Scientist: The target is a DUF306 domain-containing protein from Sphingomonas pseudosanguinis, and the binder is a nanobody.

The target sequence is: MKCKLLLLCLLASCGSQEREVWTSVAMDGRRRSGFEIVTQDGQIVAGFDGCNRWAVSAQKDMINTELEECASDPLRAAYWALVRDGGAKPVRQERQLLLRRSGHQGIFIPKQ

The starting nanobody is: EVQLVESGGGQVETGGSLRLSCQASGSTDDVNQYAWFRQRPGKEREFVATIVVPSGSTTYGSSVKGRFTISRDNAKSTVYLQMNSLKPEDTAVYYCYAFSFEDSSWGQGTQVTVSS

Predicted structure:
């Protein structure tokens, strides 16, 4: 990847190091907070499924880093449908991040 | 759904070794990660070791690293915990755990007792 510099100030997309944390406000059309995703360079690299934190390793494994026993939550399946195996391609609209995949959808906002 | 059955627990002297087995059945193709946990008397359940199915990568709790080894036999859907240099503080009920993203499963546990 080439970054142009000079005074033209390639303010553009050399933000390959930008890491953003997002928290859910809706899942499958229902108001639901508490799910999280972490994006880096427009890709989902970590998150929180309402119970367990997880991350993508250098080998591209999805690793549950807490391994907690979780209460039943029907929207957790929707969350994982959106983020597992590379995840849905996130679409940024204003101050929201939108995910859609496999008949599921999620709306996220910046966690801060 | 995944069912997990632990075996291999028992009584062993300090410094001894024991191998635990966890046989998985059911929807085992969906499992992304296996782990061992333990619960010592009067304590909360604590992480012991985990193995990630696709890559085989392993991670250990600090109190067991270098003494315990988690491994998996892909053909038999069996996860092992080799426990060496056992100490009295390793006395606990050991639980197998499986994570399949949408679901998680625990075994019923197997008792390990390390005597002085």
């Amino acid at each position: 990847m080439k970054c142009k510099l000079l005074l033209l100030c390639l303010l553009a997309s050399c933000g390959s190091q930008e890491r953003e944390v997002w928290t859910s406000v809706a899942m499958d059309g229902r108001r639901r907070s508490g799910f999280e995703i972490v994006t880096q360079d427009g890709q989902i690299v970590a998150g929180f499924d309402g119970c367990n934190r997880w991350a993508v390793s250098a080998q591209k494994d999805m690793i549950n880093t807490e391994l907690e026993e979780c209460a039943s939550d029907p929207l957790r399946a929707a969350y994982w449908a959106l983020v597992r195996d590379g995840g849905a391609k996130p679409v940024r609209q204003e101050r929201q991040l939108l995910l859609r995949r496999s008949g599921h959808q999620g709306i996220f906002i910046p966690k801060q | 759904e995944v069912q997990l059955v632990e075996s291999g627990g028992g009584q062993v002297e300090t410094g001894g070794s024991l191998r635990l087995s966890c046989q998985a059945s059911g929807s085992t193709d969906d499992v992304n990660q296996y782990a061992w946990f333990r619960q010592r008397p009067g304590k909360e359940r604590e992480f012991v070791a985990t193995i990630v199915v696709p890559s085989g990568s392993t991670t250990y709790g600090s109190s067991v690293k270098g003494r315990f080894t988690i491994s998996r036999d892909n053909a038999k859907s069996t996860v092992y915990l080799q426990m060496n240099s056992l100490k009295p503080e390793d006395t606990a009920v050991y639980y197998c755990y499986a994570f399949s993203f949408e679901d998680s499963s625990w075994g019923q546990g197997t008792q390990v007792t390390v005597s002085s």

Both are numbered sequentially, without an antibody numbering scheme. What is the site like?

Colleague: It combines a strand carrying D61, M62, I63 and N64, a loop with L67 and E69, and a helix with A77 and W80, followed by R84. All structures and binding effects here are computed predictions, and none has been measured.

The nanobody's N32 and Q33 in CDR1 hydrogen bond to the strand's backbone, while V52 and S55 in CDR2 meet its D61 end. Framework residues F37 and F47 join Y97 of CDR3 around target L67, and framework W106 rests on target E69. F99, F101 and E102 of CDR3 reach the helix. This design is our first reference, meaning the best so far.

Scientist: What does Q33N do?

Colleague: It is predicted to weaken binding greatly. The binder's Q33 lies against target N64 and hydrogen bonds to its backbone. Asparagine keeps the amide but is one carbon shorter, so it may not reach, although the variant has no reliable pose to confirm that.

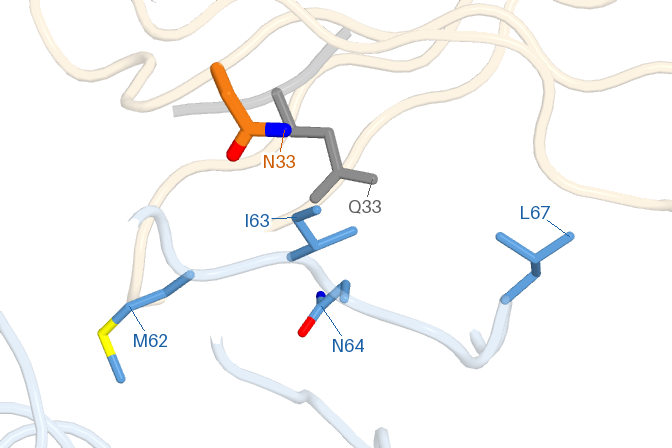
Q33N is shown with the old side chain in gray, the new one in orange, and target M62, I63, N64 and L67 in blue. In every panel, a dashed line is a polar contact in that particular model; the text goes by what most predictions agree on, which may be fewer bonds.

Scientist: And P54L, in CDR2?

Colleague: That variant ranks far lower. Proline only grazes target D61, yet with leucine the model cannot place the nanobody confidently. Proline restricts the backbone, so its value may lie in shaping the loop.

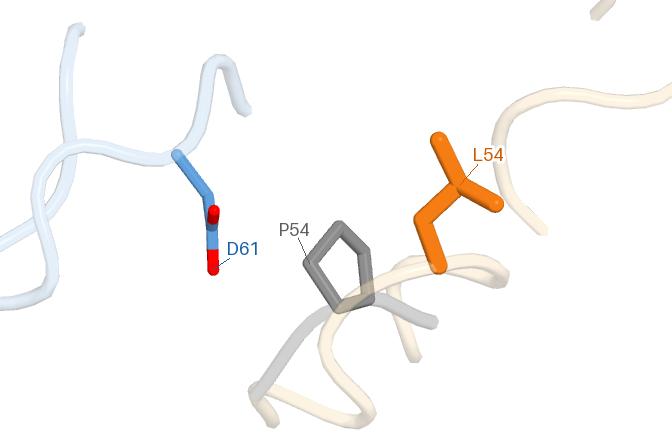
P54L is shown beside target D61.

Scientist: What about a polar residue there, P54N?

Colleague: It is strongly disfavored by the calculation too. Asparagine could in principle hydrogen bond to target D61, but no dependable complex emerges. Similar results for polar and greasy replacements suggest that the proline ring itself matters.

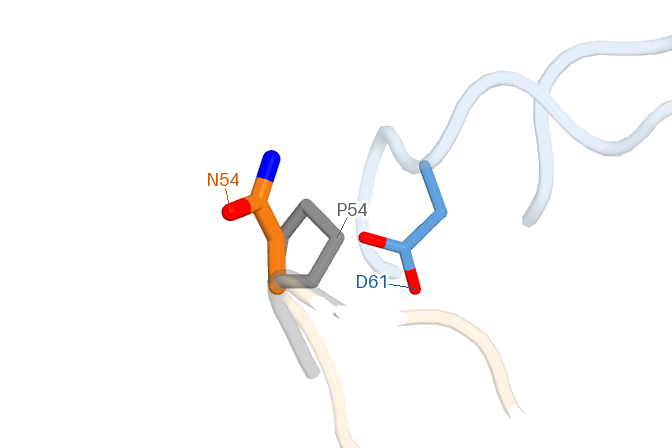
P54N is laid onto the reference pose, near target D61.

Scientist: How does Y97F fare?

Colleague: By the model, it is much less likely to bind. The binder's Y97 sits against target L67, and phenylalanine removes only the hydroxyl, yet the pose becomes uncertain. The hydroxyl may suit the polar target groups nearby, since the leucine contact alone doesn't explain the loss.

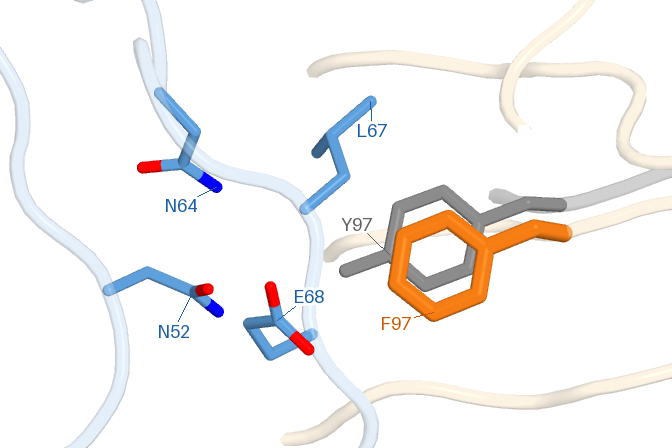
Y97F appears with target N52, N64, L67 and E68.

Scientist: What happens with A35E, in CDR1?

Colleague: It is predicted to diminish binding sharply. Alanine just brushes target L67, and the glutamate variant has no convincing placement. A larger, charged side chain is probably hard to accommodate beside a leucine surrounded by aromatic rings.

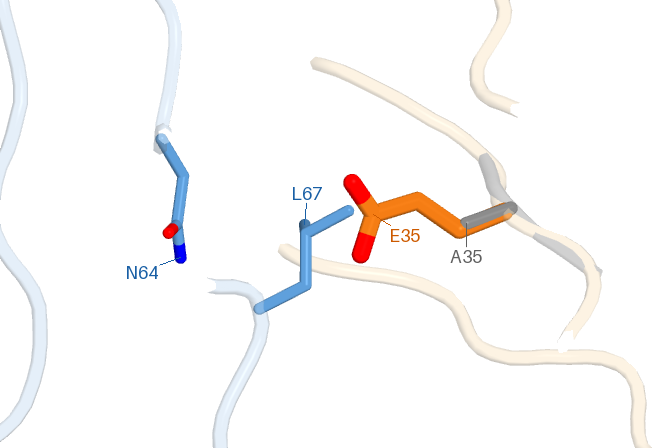
A35E is overlaid on the reference pose, with target N64 and L67.

Scientist: And F101Y, in CDR3?

Colleague: This one ranks much lower. The binder's F101 nestles against target M62, W80 and R84, and its backbone hydrogen bonds to W80. With tyrosine the arrangement is unresolved, perhaps because the added hydroxyl lacks room or a partner.

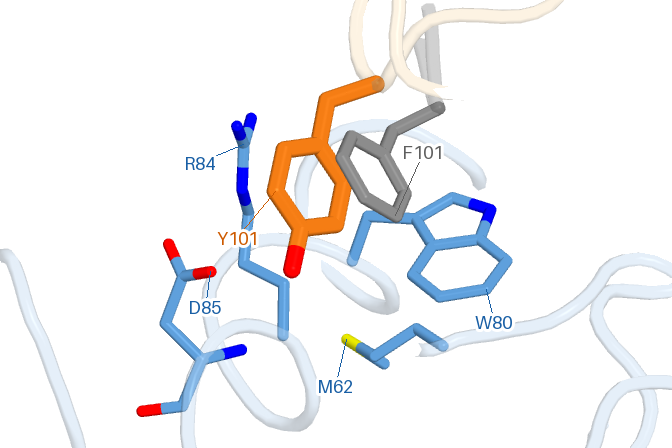
F101Y is superimposed on the reference pose, among target M62, W80, R84 and D85.

Scientist: What does F101V give?

Colleague: The calculation heavily disfavors it, and offers no trustworthy pose. Valine is hydrophobic but short, and presumably cannot span target M62, W80 and R84 as the phenyl ring does.

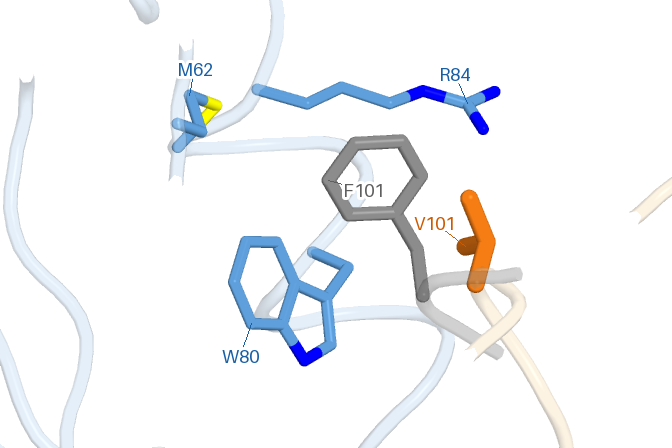
F101V is shown with target M62, W80 and R84.

Scientist: How about Y97V?

Colleague: It ranks lower. The ring that lay against target L67 is gone, and the nanobody's position is uncertain. The drop is milder than with phenylalanine, a difference the contacts don't account for.

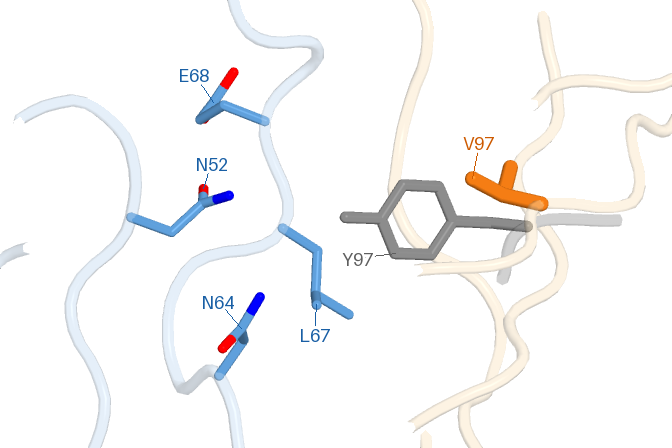
Y97V is drawn near target N52, N64, L67 and E68.

Scientist: What is the effect of Q33L?

Colleague: Binding is predicted to weaken greatly, and no clear pose remains. Leucine has roughly glutamine's bulk, but its side chain cannot hydrogen bond to the backbone of target N64. Together with Q33N, this suggests that the position needs both reach and a polar tip.

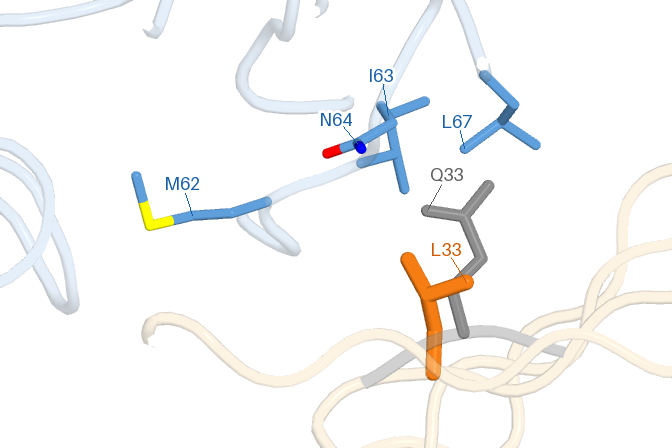
Q33L appears beside target M62, I63, N64 and L67.

Scientist: And T50S, in CDR2?

Colleague: The model makes it far less likely to bind. Threonine has only a glancing contact with target L67, and the serine variant cannot be placed reliably. Losing a methyl group may leave this spot underfilled, though so light a contact hardly explains so large an effect.

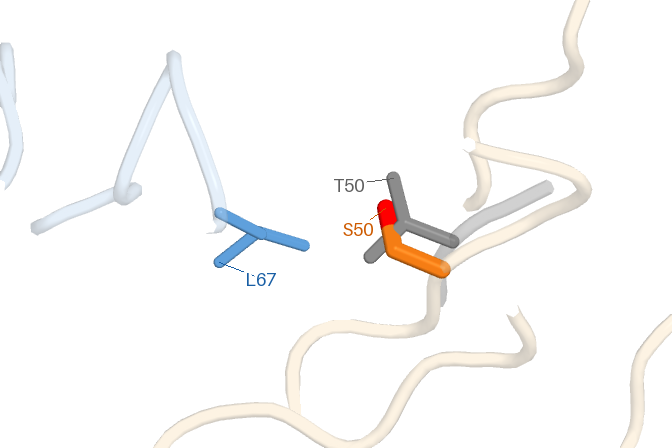
T50S is shown next to target L67.

Scientist: What about F101L?

Colleague: It ranks far below the reference, with no well-defined complex. Leucine is larger than valine but still lacks a flat aromatic face. Taking the tyrosine result as well, I infer that target M62, W80 and R84 prefer a plain phenyl ring.

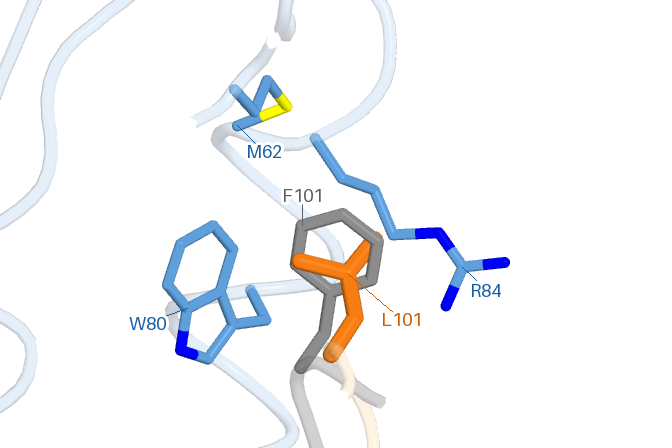
F101L is drawn among target M62, W80 and R84.

Scientist: How does S55R come out?

Colleague: It is predicted to diminish binding severely. The binder's S55 hydrogen bonds to target D61. Arginine might seem a natural partner for that aspartate, but it yields no credible pose. It may be too long for a spot that serine already reaches, or be repelled by target K60.

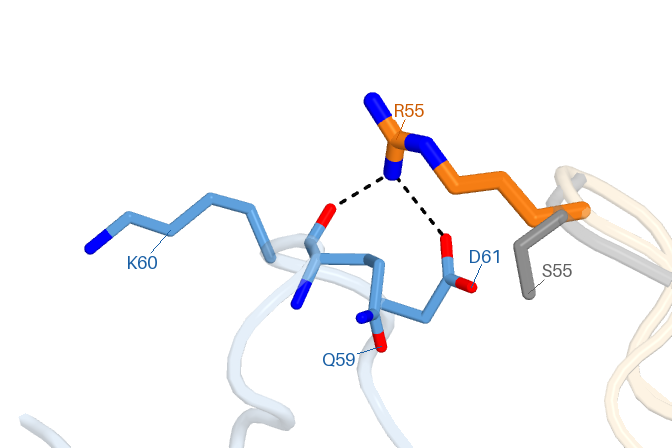
S55R appears with target Q59, K60 and D61.

Scientist: What does T50Y do?

Colleague: It is predicted to strengthen binding, and becomes the reference. Where threonine scarcely reached target L67, tyrosine lies against target I63, and the binder's Q33 now contacts I63 too. The ring probably fills space beside that hydrophobic side chain, which would fit the loss with the smaller serine.

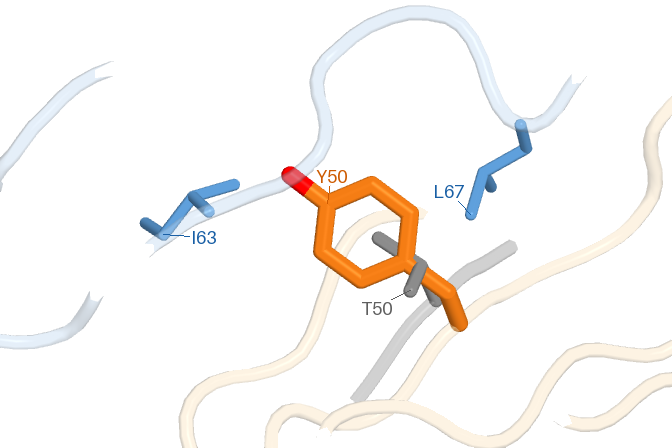
T50Y is shown with target I63 and L67.

Scientist: With Y50 in place, what about Q33V?

Colleague: That substitution is strongly disfavored by the calculation. Glutamine touches target I63 and N64 and keeps its hydrogen bond to the N64 backbone, whereas valine leaves the pose in doubt. Short and nonpolar, it lacks both features this position seems to need.

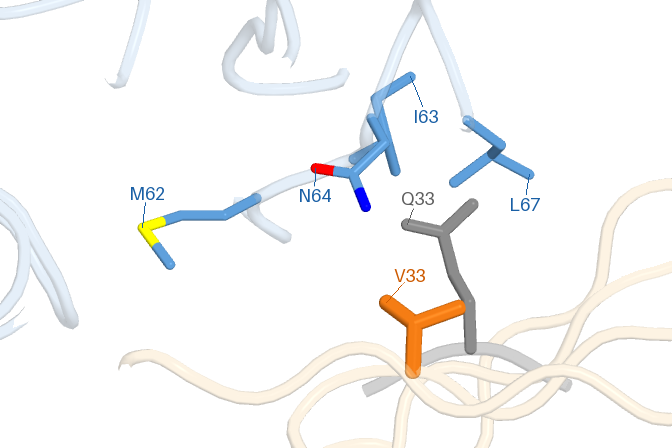
Q33V is drawn beside target M62, I63, N64 and L67.

Scientist: And Y50R?

Colleague: It ranks much lower. Tyrosine's contact with target I63 gives way to a complex the model cannot settle. Arginine is large too, so size alone seems insufficient, and a flexible, charged side chain probably suits isoleucine poorly.

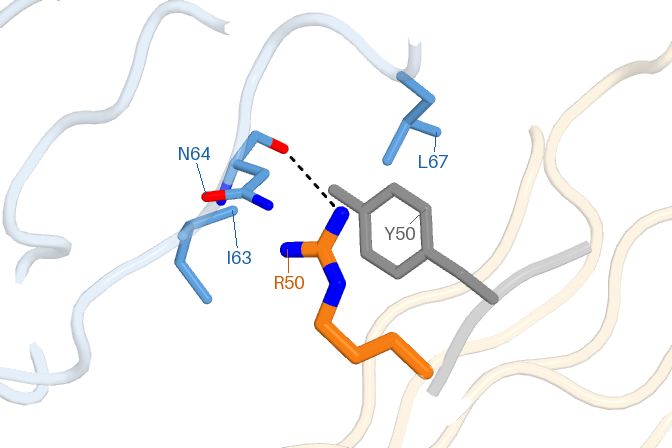
Y50R appears near target I63, N64 and L67.

Scientist: How does P54S fare?

Colleague: By the model, it is far less likely to bind. Proline still only skims target D61, and serine gives no dependable placement. Small, polar and hydrophobic replacements all lose, which points toward a role in loop shape.

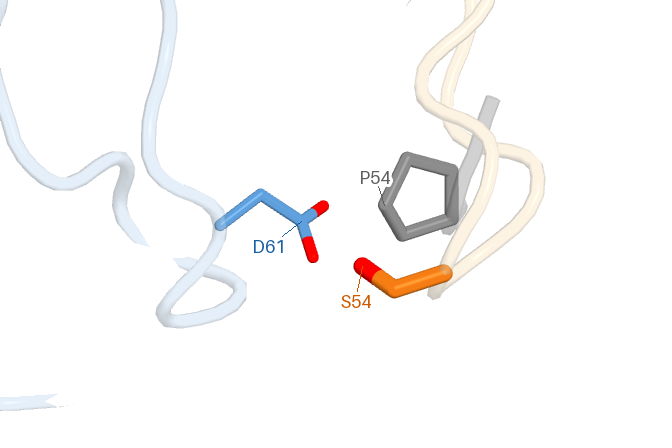
P54S is shown alongside target D61.

Scientist: What happens with S104T, in CDR3?

Colleague: The calculation favors it, so the reference now carries T50Y+S104T. Serine made only faint contact with target E69. Threonine rests against target C70 and hydrogen bonds to its backbone, and the binder's Y97 gains a hydrogen bond to target N64. The extra methyl may both add contact and help orient the hydroxyl.

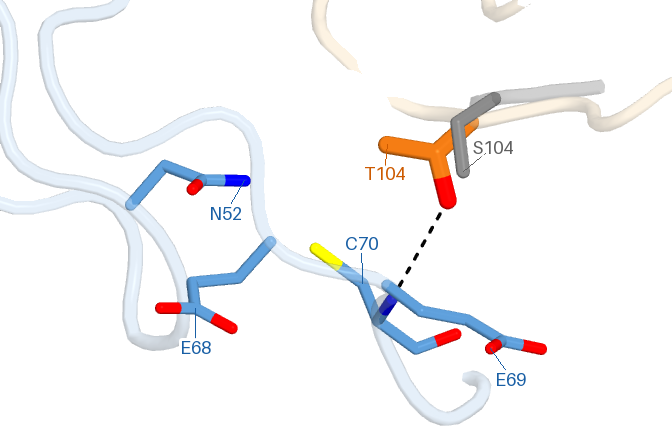
S104T is drawn with target N52, E68, E69 and C70.

Scientist: What is the result for Y97H?

Colleague: It is predicted to weaken binding substantially. In this reference, Y97 lies on target L67 and hydrogen bonds to target N64 and the backbone of E68. Histidine keeps the leucine contact but loses those bonds, and the binder's T104 no longer packs against target C70. The shorter ring probably cannot reach the hydroxyl's partners, and neither phenylalanine nor valine has a polar group to offer them.

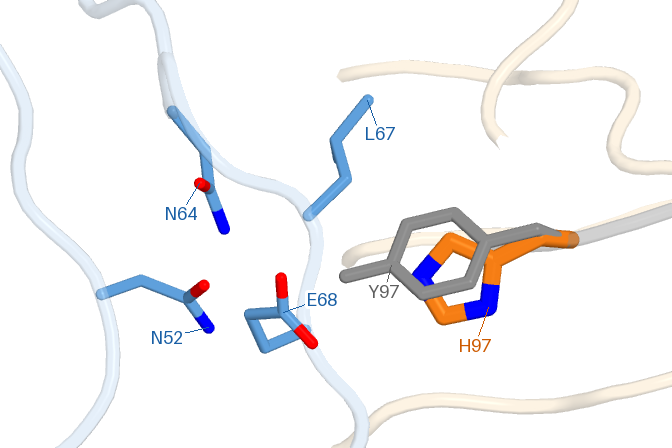
Y97H is shown among target N52, N64, L67 and E68.

Scientist: And F99W, also in CDR3?

Colleague: It is predicted to boost binding greatly, and is carried forward. Phenylalanine sits against target N64 and W80, and tryptophan keeps those contacts while extending to I63. The binder's E102 also gains contact with target R76, including a hydrogen bond from its own backbone. The larger indole seems to fill the space between strand and helix more completely, which may help seat CDR3.

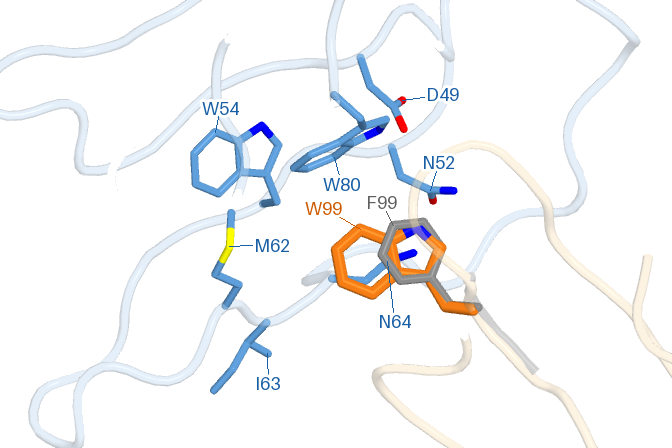
F99W appears with target D49, N52, W54, M62, I63, N64 and W80.

Scientist: Which design is best overall?

Colleague: The one with T50Y+S104T+F99W. It ranks far higher than the starting nanobody, and its interface is predicted with confidence.

Its sequence is: EVQLVESGGGQVETGGSLRLSCQASGSTDDVNQYAWFRQRPGKEREFVAYIVVPSGSTTYGSSVKGRFTISRDNAKSTVYLQMNSLKPEDTAVYYCYAWSFEDTSWGQGTQVTVSS

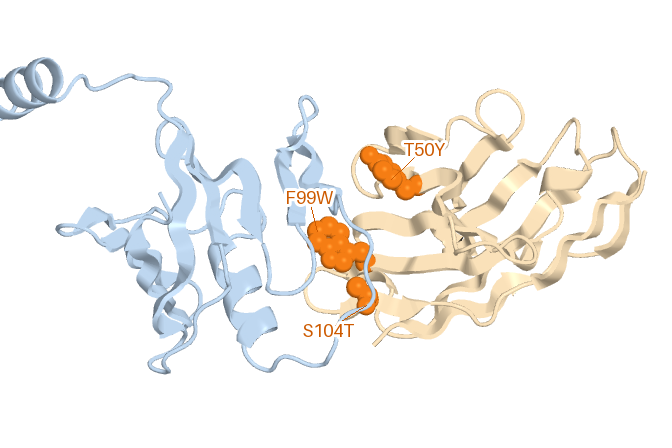
The whole final complex is shown with the target in pale blue, the binder in pale orange, and the side chains changed by T50Y+S104T+F99W as orange spheres.

Scientist: So what does this target want from a binder?

Colleague: The predictions favor aromatic side chains on its hydrophobic surfaces: binder Y50 against target I63, W99 bridging target I63, N64 and W80, and F101 against target M62, W80 and R84. Binder Y97 supplies both a ring for target L67 and a hydroxyl for nearby polar groups. Framework F37, F47 and W106 contact the target loop too, though no variant tests them.

Around those rings, the predictions favor neutral hydrogen bonding residues with suitable reach: binder Q33 for the backbone of target N64, S55 for target D61, and T104 for the backbone of target C70. They also favor keeping binder P54, probably for loop shape.

They argue against glutamate at binder position 35, arginine at 50 or 55, shorter or nonpolar residues at 33, and aliphatic residues in place of the rings at 97 and 101. Even close relatives such as Y97F, F101Y and T50S are strongly disfavored. Each predicted gain comes from a larger, uncharged side chain that keeps the original's hydroxyl or aromatic character and reaches a neighboring part of the target.